Designing a minibinder for an archaeal ArnR1-like winged helix-turn-helix domain

The binder covers a largely helical surface of the target, where leucines and phenylalanines lie among charged side chains, with loops alongside. All structures and binding changes here come from computation, not from experiment.

Target sequence: MVEVGKPEGVRSKLRIYLDILRVIEEEGEAIPTHILYKANLSHDRLTSYVGDLEQRGLIAQVTRGESRVYTLTPEGRKFLKELKRAEAFLSGFGISL

Starting binder, a 75-residue design: EEEEEAKEMFKRFKKDFRRFLKEHGLDPDKFDKTFDILFDILLDDDDDDSPYDRYLRAYLLFYALAASAISAAAA

Here is the predicted structure of the unmutated complex.
Amino acid sequence: MVEVGKPEGVRSKLRIYLDILRVIEEEGEAIPTHILYKANLSHDRLTSYVGDLEQRGLIAQVTRGESRVYTLTPEGRKFLKELKRAEAFLSGFGISL
Amino acid sequence: EEEEEAKEMFKRFKKDFRRFLKEHGLDPDKFDKTFDILFDILLDDDDDDSPYDRYLRAYLLFYALAASAISAAAA
Repeated sequence: MVEVGKPEGVRSKLRIYLDILRVIEEEGEAIPTHILYKANLSHDRLTSYVGDLEQRGLIAQVTRGESRVYTLTPEGRKFLKELKRAEAFLSGFGISL
Repeated sequence: EEEEEAKEMFKRFKKDFRRFLKEHGLDPDKFDKTFDILFDILLDDDDDDSPYDRYLRAYLLFYALAASAISAAAA
């Protein structure tokens, strides 16, 4: 498998976290199924990574009727914004996260 | 043991990086939470074999954060 600027392997943990955060940002409030599909994760990995993000305070679970959704916390929005900026800066040098 | 080495390298790097931010007119306190989160994520990456590789990725990423912030302010 060949990806520009990446070593052997598919995605780092940081990349996976950022993909999840991007999906939640895009949807505003994301159900777990949308995160799983759009961030291309198995169910077990989704549960683990979402749990870690929640524990770090970057996302929060909110109840909407009978559904539970995830949204970005203020800290999650700041973290994602900063990392997107750094990623864009690095991509100018051919480096990806 | 390797974790303790990585933590000591991170502490020294964070101190130097906070000084770098101050020298460029940035508030280091605004970056502390991002640093701590990124360090935890990078340290927990089991796929890498070497604390040295983790340190290099952290170094690159944190200086990219500073450079991008400086560039945005200077625009």

Substitutions are always in the binder, and the residues they touch belong to the target. Each mutant is built on, and compared with, the best design so far.

1. Q: Binder Leu38 packs against target Leu14, Phe79 and Leu83, Ala64 against Ala86 and Leu90, and Asp48 has no steady partner. What does L38V+D48F+A64G do? A: It comes out ahead in the prediction and is kept. Val38 retains Phe79 and Leu83, Phe48 grazes Gly5, and Gly64 only brushes the target. Binder Asp45 gains a hydrogen bond to the backbone of target Lys13. Smaller side chains may let the helices settle closer.

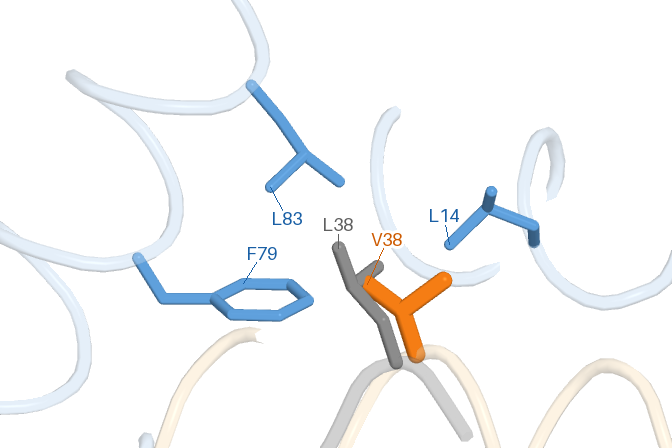
L38V beside target Leu14, Phe79 and Leu83, with the old side chain gray, the new one orange and target residues blue. Dashes in these pictures mark polar contacts in a single prediction; the description keeps to bonds found in a majority of the models.

2. Q: Binder Lys30 makes a backbone hydrogen bond with target Lys78, Ile37 contacts Leu58 and Phe79, Arg57 binds Glu3 and the Val4 backbone, and Leu65 meets Glu82 and Ala86. How does K30D+I37W+R57G+L65F fare? A: It is predicted to weaken binding greatly and is dropped. No reliable pose emerges, so crowding by the new rings is only a guess.

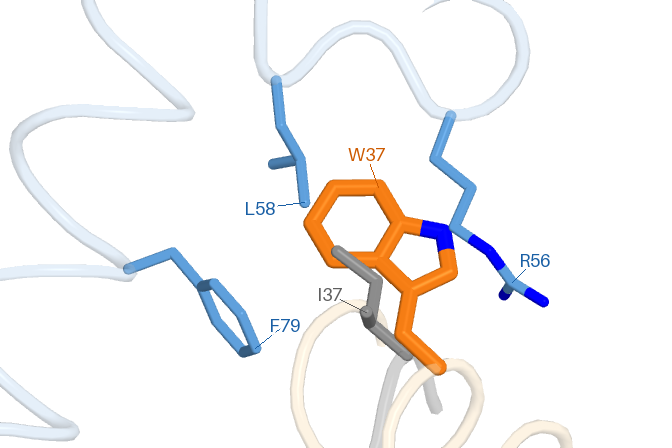
I37W with target Arg56, Leu58 and Phe79.

3. Q: Binder Glu1 has no steady contact, Asp47 touches target Lys6, Arg57 forms a salt bridge with Glu3, and Ser68 lies against Arg85. What follows from E1S+D47T+R57F+S68T? A: A large boost to binding is predicted, and all four are carried forward. Phe57 packs against Val4, Leu14 and Leu97, Thr47 meets Val10, and Thr68 adds Phe89, while Ser1 stays free. Covering this nonpolar patch plausibly outweighs the salt bridge, though the credit cannot be divided.

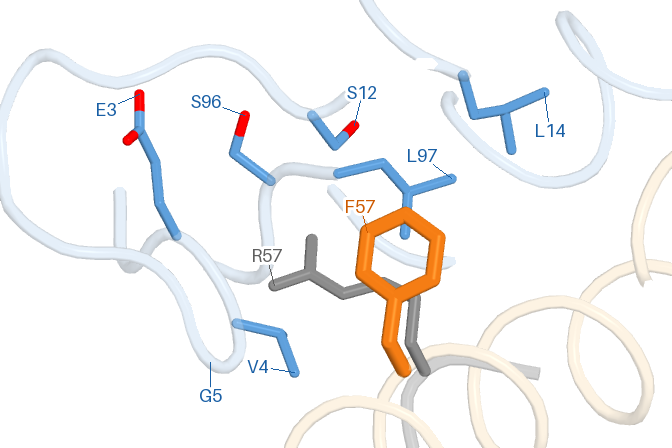
R57F among target Glu3, Val4, Leu14 and Leu97.

4. Q: Binder Lys33 skims target Arg56 and Glu75, and Gly64 skims Ala86, Phe89 and Leu90. What about K33D+G64L? A: The mutant comes out far behind in the prediction. Asp33 finds no partner. Leu64 packs against the residues glycine skimmed, but binder contacts with target Val4 and Gly5 disappear, suggesting that its bulk props the helix away.

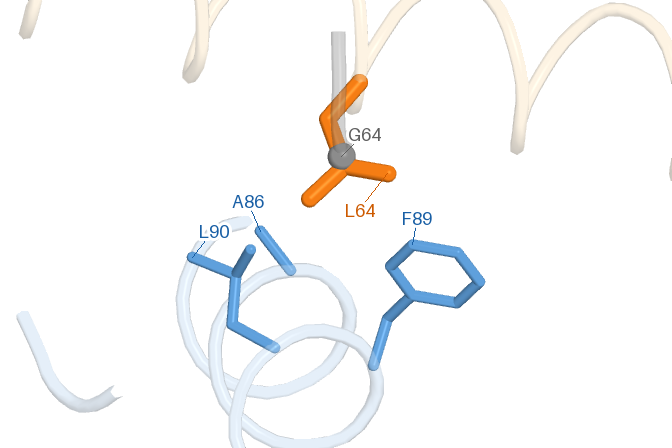
G64L facing target Ala86, Phe89 and Leu90.

5. Q: Binder Leu61 rests on target Leu83 and Leu97, and Leu65 on Glu82 and Ala86. What is the effect of L61K+L65F? A: It is predicted to destabilize the complex severely, leaving no trustworthy pose. Burying lysine's charge among leucines is probably costly, and Phe65 may be too large.

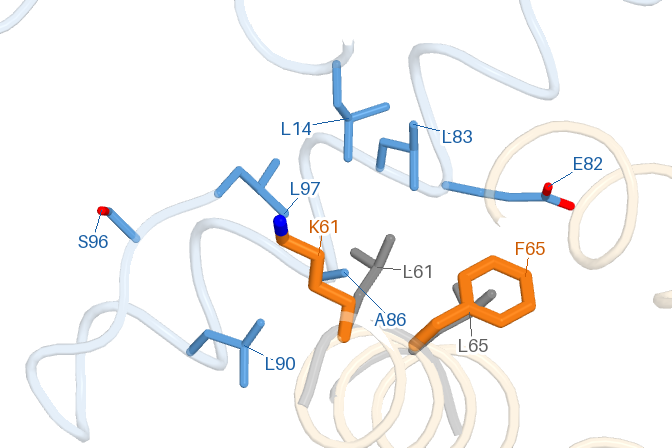
L61K+L65F near target Glu82, Leu83, Ala86 and Leu97.

6. Q: Binder Thr34 touches target Phe79 and hydrogen-bonds to Glu82, Asp49 contacts Pro7, Leu56 contacts Val4, and Gly64 grazes the helix bearing Ala86. How does T34N+D49N+L56I+G64V compare? A: Predicted binding is much diminished. Asn34 loses the Glu82 bond and Ile56 nearly leaves Val4, although Asn49 gains a backbone bond with Gly5. Val64 packs against Ala86, Phe89 and Leu90 while neighbouring binder residues lose Val4 and Leu97, again suggesting a wedge.

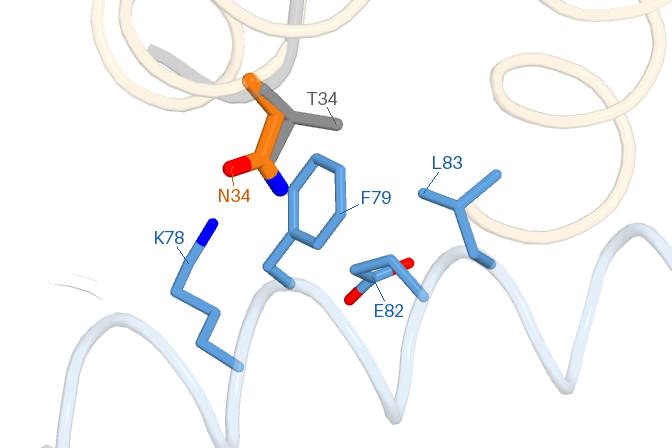
T34N with target Phe79 and Glu82.

7. Q: Binder Phe31 has no steady partner, Lys33 brushes target Arg56 and Glu75, Ile37 sits on Leu58 and Phe79, and Leu56 on Val4. What happens with F31A+K33Y+I37S+L56F? A: It falls far behind in the prediction, and the binder docks differently. Ser37 now meets Arg56, Phe56 meets Phe89 and Leu90, and Ala31 and Tyr33 lack steady contacts. Losing isoleucine's nonpolar anchor may permit the shift.

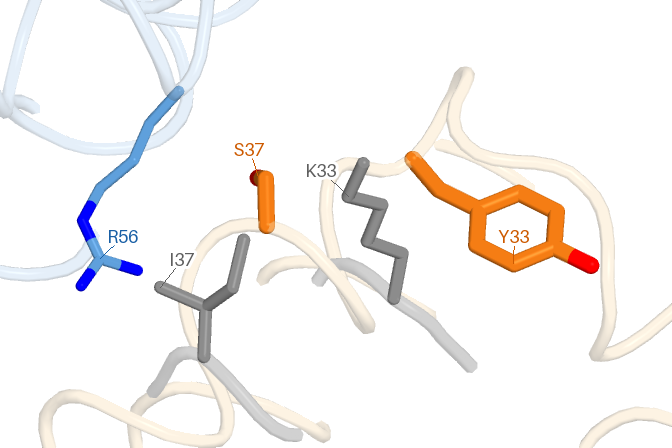
I37S+K33Y with target Arg56, the old binder laid onto the new pose.

8. Q: Binder Ile37 covers target Leu58 and Phe79, and Leu65 covers Glu82 and Ala86. What does I37F+L65R give? A: Binding is predicted to weaken sharply, and the pose is uncertain. Arginine could in principle pair with Glu82, but either larger side chain may fit poorly.

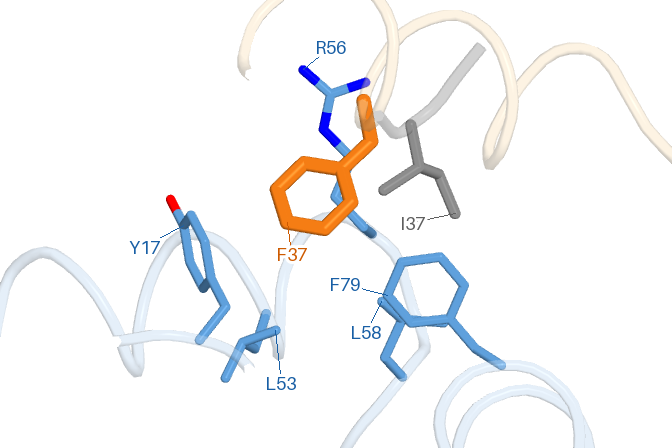
I37F near target Tyr17, Leu58 and Phe79.

9. Q: Binder Lys30 bonds with target Lys78, Asp45 with Lys13, Phe57 packs against Val4, Leu14 and Leu97, and Thr68 against Arg85 and Phe89. How about K30R+D45S+F57L+T68P? A: The complex is predicted to be strongly destabilized. Ser45, Leu57 and Pro68 all lose steady contact, and Arg30 approaches the like-charged Arg85. Leucine may lack the ring's reach, and proline probably disturbs the helix.

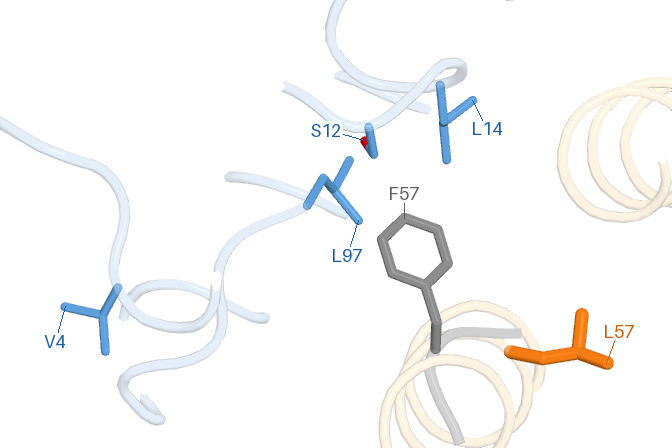
F57L with target Val4, Leu14 and Leu97.

10. Q: Binder Asp44 makes a salt bridge and a backbone bond with target Lys13, Phe48 touches Gly5 and Lys6, and Phe57 fills the patch around Leu14. Where does D44Q+F48V+F57P land? A: Far behind, in the prediction. Gln44 trades Lys13 for a hydrogen bond to Arg56, Val48 keeps only Lys6, and Pro57 only Val4. The lost charge pair and the vacated patch probably both matter.

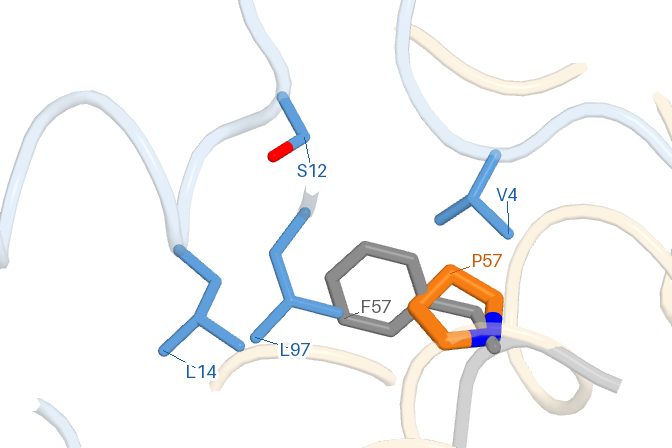
F57P with target Val4, Leu14 and Leu97.

11. Q: Binder Leu60 contacts target Val4 and Ile95, and Ala67 contacts Phe89. What does L60N+A67V do? A: It is predicted to strengthen binding and becomes the best design so far. Asn60 keeps only Ile95, and Val67 stays on Phe89. Binder Tyr63 now joins it there, and Leu65 reaches target Leu83. Better packing along this target helix may offset contacts lost at Val4, Gly5 and Lys6.

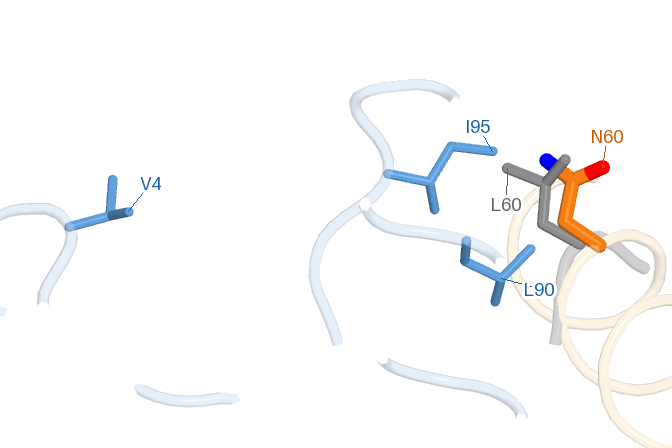
L60N near target Val4, Leu90 and Ile95.

12. Q: Binder Phe17, Glu23 and Asp29 make no steady contacts, while Leu61 touches target Leu83 and Leu97. What comes of F17M+E23K+D29K+L61V? A: The prediction puts it ahead, and it is carried forward. Val61 packs against Leu14 instead, and the other three remain off the interface. Binder Asn60 gains target Leu90, and Asp53 regains Gly5. A compact nonpolar residue may seat the helix better, though the distant substitutions could contribute.

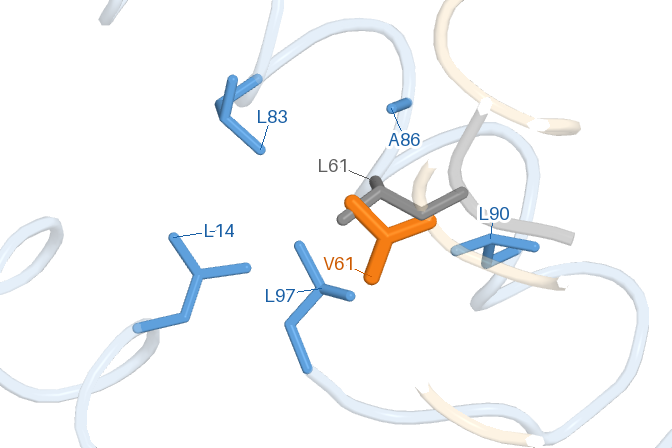
L61V among target Leu14, Leu83 and Leu97.

13. Q: Binder Phe31 grazes target Glu82, Asp49 grazes the loop from Gly5 to Pro7, Leu65 packs against Glu82, Leu83 and Ala86, and Val67 against Phe89. How does F31M+D49K+L65W+V67M do? A: It is predicted to diminish binding greatly, with no dependable pose. That has happened in every mutant enlarging Leu65, suggesting limited room, although it never changes alone.

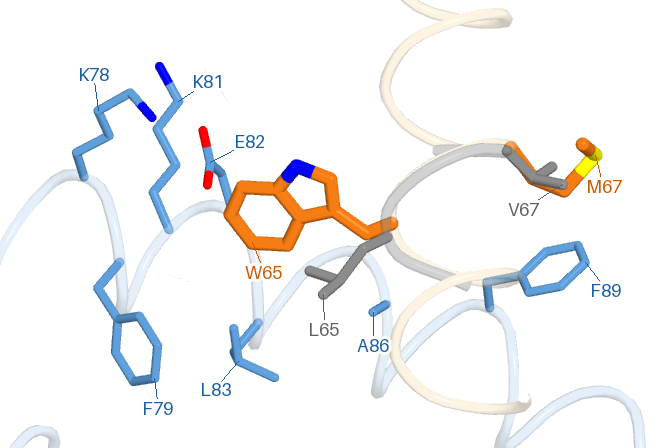
L65W+V67M near target Glu82, Leu83, Ala86 and Phe89, the mutant laid onto the earlier design's pose.

14. Q: Binder Lys30 bonds with target Lys78, Lys33 skims Arg56 and Glu75, Ile37 lies on Leu58 and Phe79, and Ala72 skims Arg85. What is expected of K30Q+K33N+I37Y+A72E? A: It comes out far behind in the prediction. Gln30 keeps its bond, Asn33 and Tyr37 hydrogen-bond to Glu75, and Glu72 pairs with Arg85. However, binder Thr34 loses its bond to target Glu82, and Asp44 its backbone bond with Lys13. Tyrosine's bulk may displace the helix.

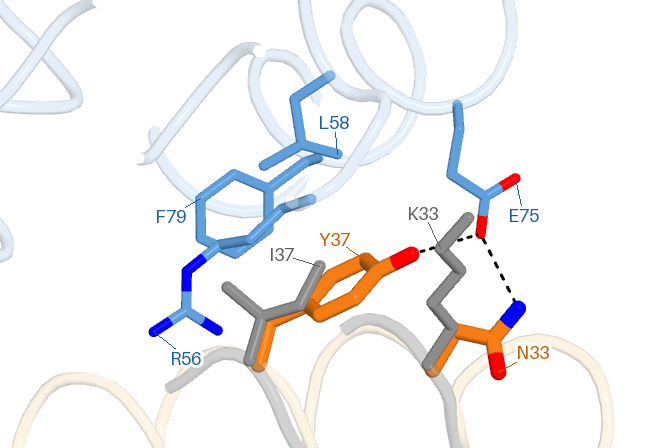
I37Y+K33N with target Arg56, Leu58, Glu75 and Phe79.

15. Q: Binder Asp45 bonds to the backbone of target Lys13, Phe48 rests on Lys6, and Leu56 brushes Val4. What does D45S+F48H+L56D bring? A: Predicted binding weakens greatly. Ser45 scarcely reaches Lys13, His48 and Asp56 lack steady partners, and binder Phe57 slips off target Leu14. The loop contacts may help hold that ring in place.

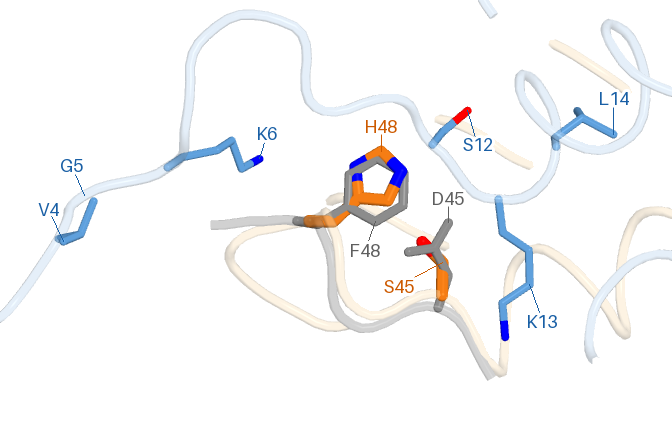
D45S+F48H near target Lys6, Ser12 and Lys13.

16. Q: Binder Phe31 lightly touches target Glu82, Asp49 skims Gly5 to Pro7, Tyr63 contacts Phe89, and Thr68 contacts Arg85 and Phe89. How does F31N+D49S+Y63L+T68K fare? A: It is predicted to destabilize the complex considerably. Asn31 and Ser49 gain hydrogen bonds with Lys78 and Gly5, respectively. But Leu63 and Lys68 abandon Phe89, Lys68 sits beside positive Arg85, and binder Asp44 loses its bonds with target Lys13. These costs apparently dominate.

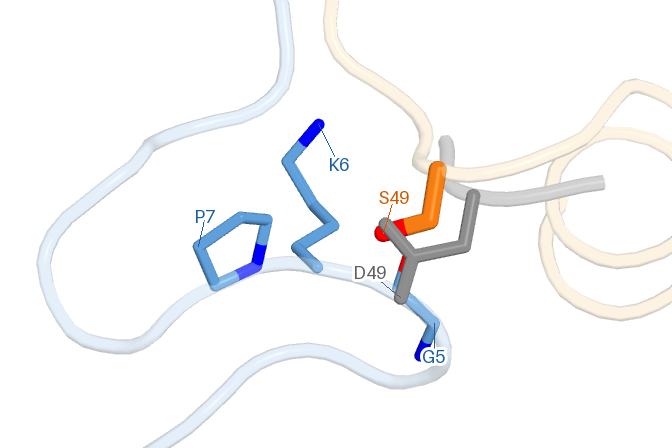
D49S beside target Gly5, Lys6 and Pro7.

17. Q: Binder Phe13 and Leu42 have no steady contacts, and Lys30 makes its backbone bond with target Lys78. What does F13I+K30T+L42I change? A: Predicted binding stays about level, and the mutant is not adopted. Both isoleucines remain off the interface. Thr30 preserves the bond, presumably because it does not depend on lysine's side chain.

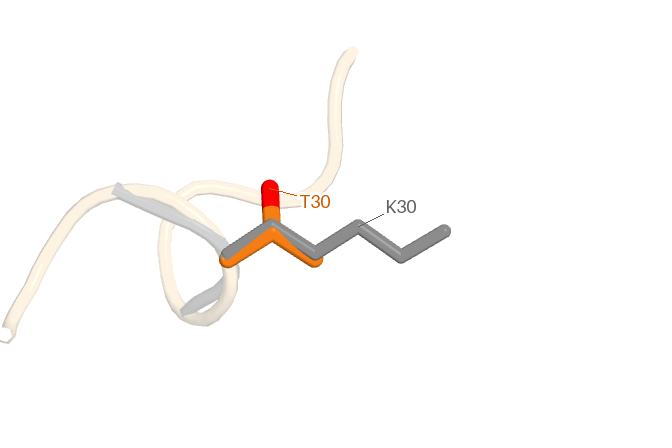
K30T, with no target residue close enough to be drawn.

The best design overall is mutant 12, which includes the substitutions of mutants 1, 3 and 11 and comes out far ahead of the start in the prediction.

Final sequence: SEEEEAKEMFKRFKKDMRRFLKKHGLDPKKFDKTFDIVFDILLDDDTFDSPYDRYLFAYNVFYGLAVTAISAAAA

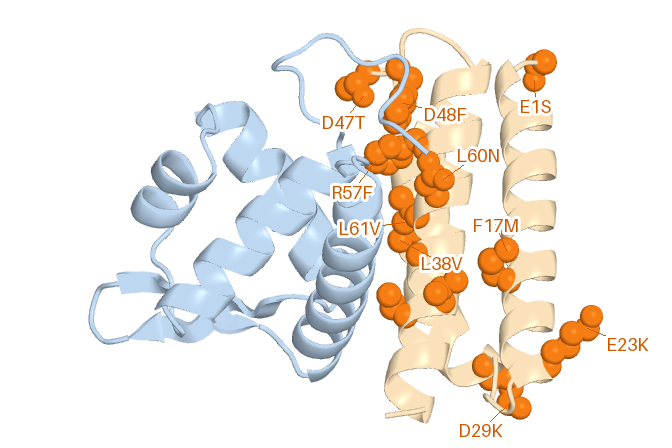
The final complex, with the target pale blue, the binder pale orange and side chains that differ from the start as orange spheres.

What does this target want? Every mutant combines substitutions, so single-position preferences are inferences. The predictions favor a closely fitted nonpolar core: binder Ile37 and Val38 on target Phe79, Ile41 by Leu14 and Tyr17, Phe57 on Leu14 and Leu97, a compact Val61, and Leu65 against Leu83 and Ala86. Gly64 leaves room for close approach, while binder Tyr63, Val67 and Thr68 gather around target Phe89.

At the rim, they favor acidic binder residues, Asp40 for target Arg56 and Asp44 and Asp45 for Lys13, along with Thr34 bonding to Glu82. They disfavor rings or serine at binder position 37, bulk at 64, anything larger than leucine at 65, shrinking Phe57, charge at 61, proline in the contacting helix, and positive side chains beside target Arg85. In these predictions, extra hydrogen bonds do not make up for disturbing the established contacts.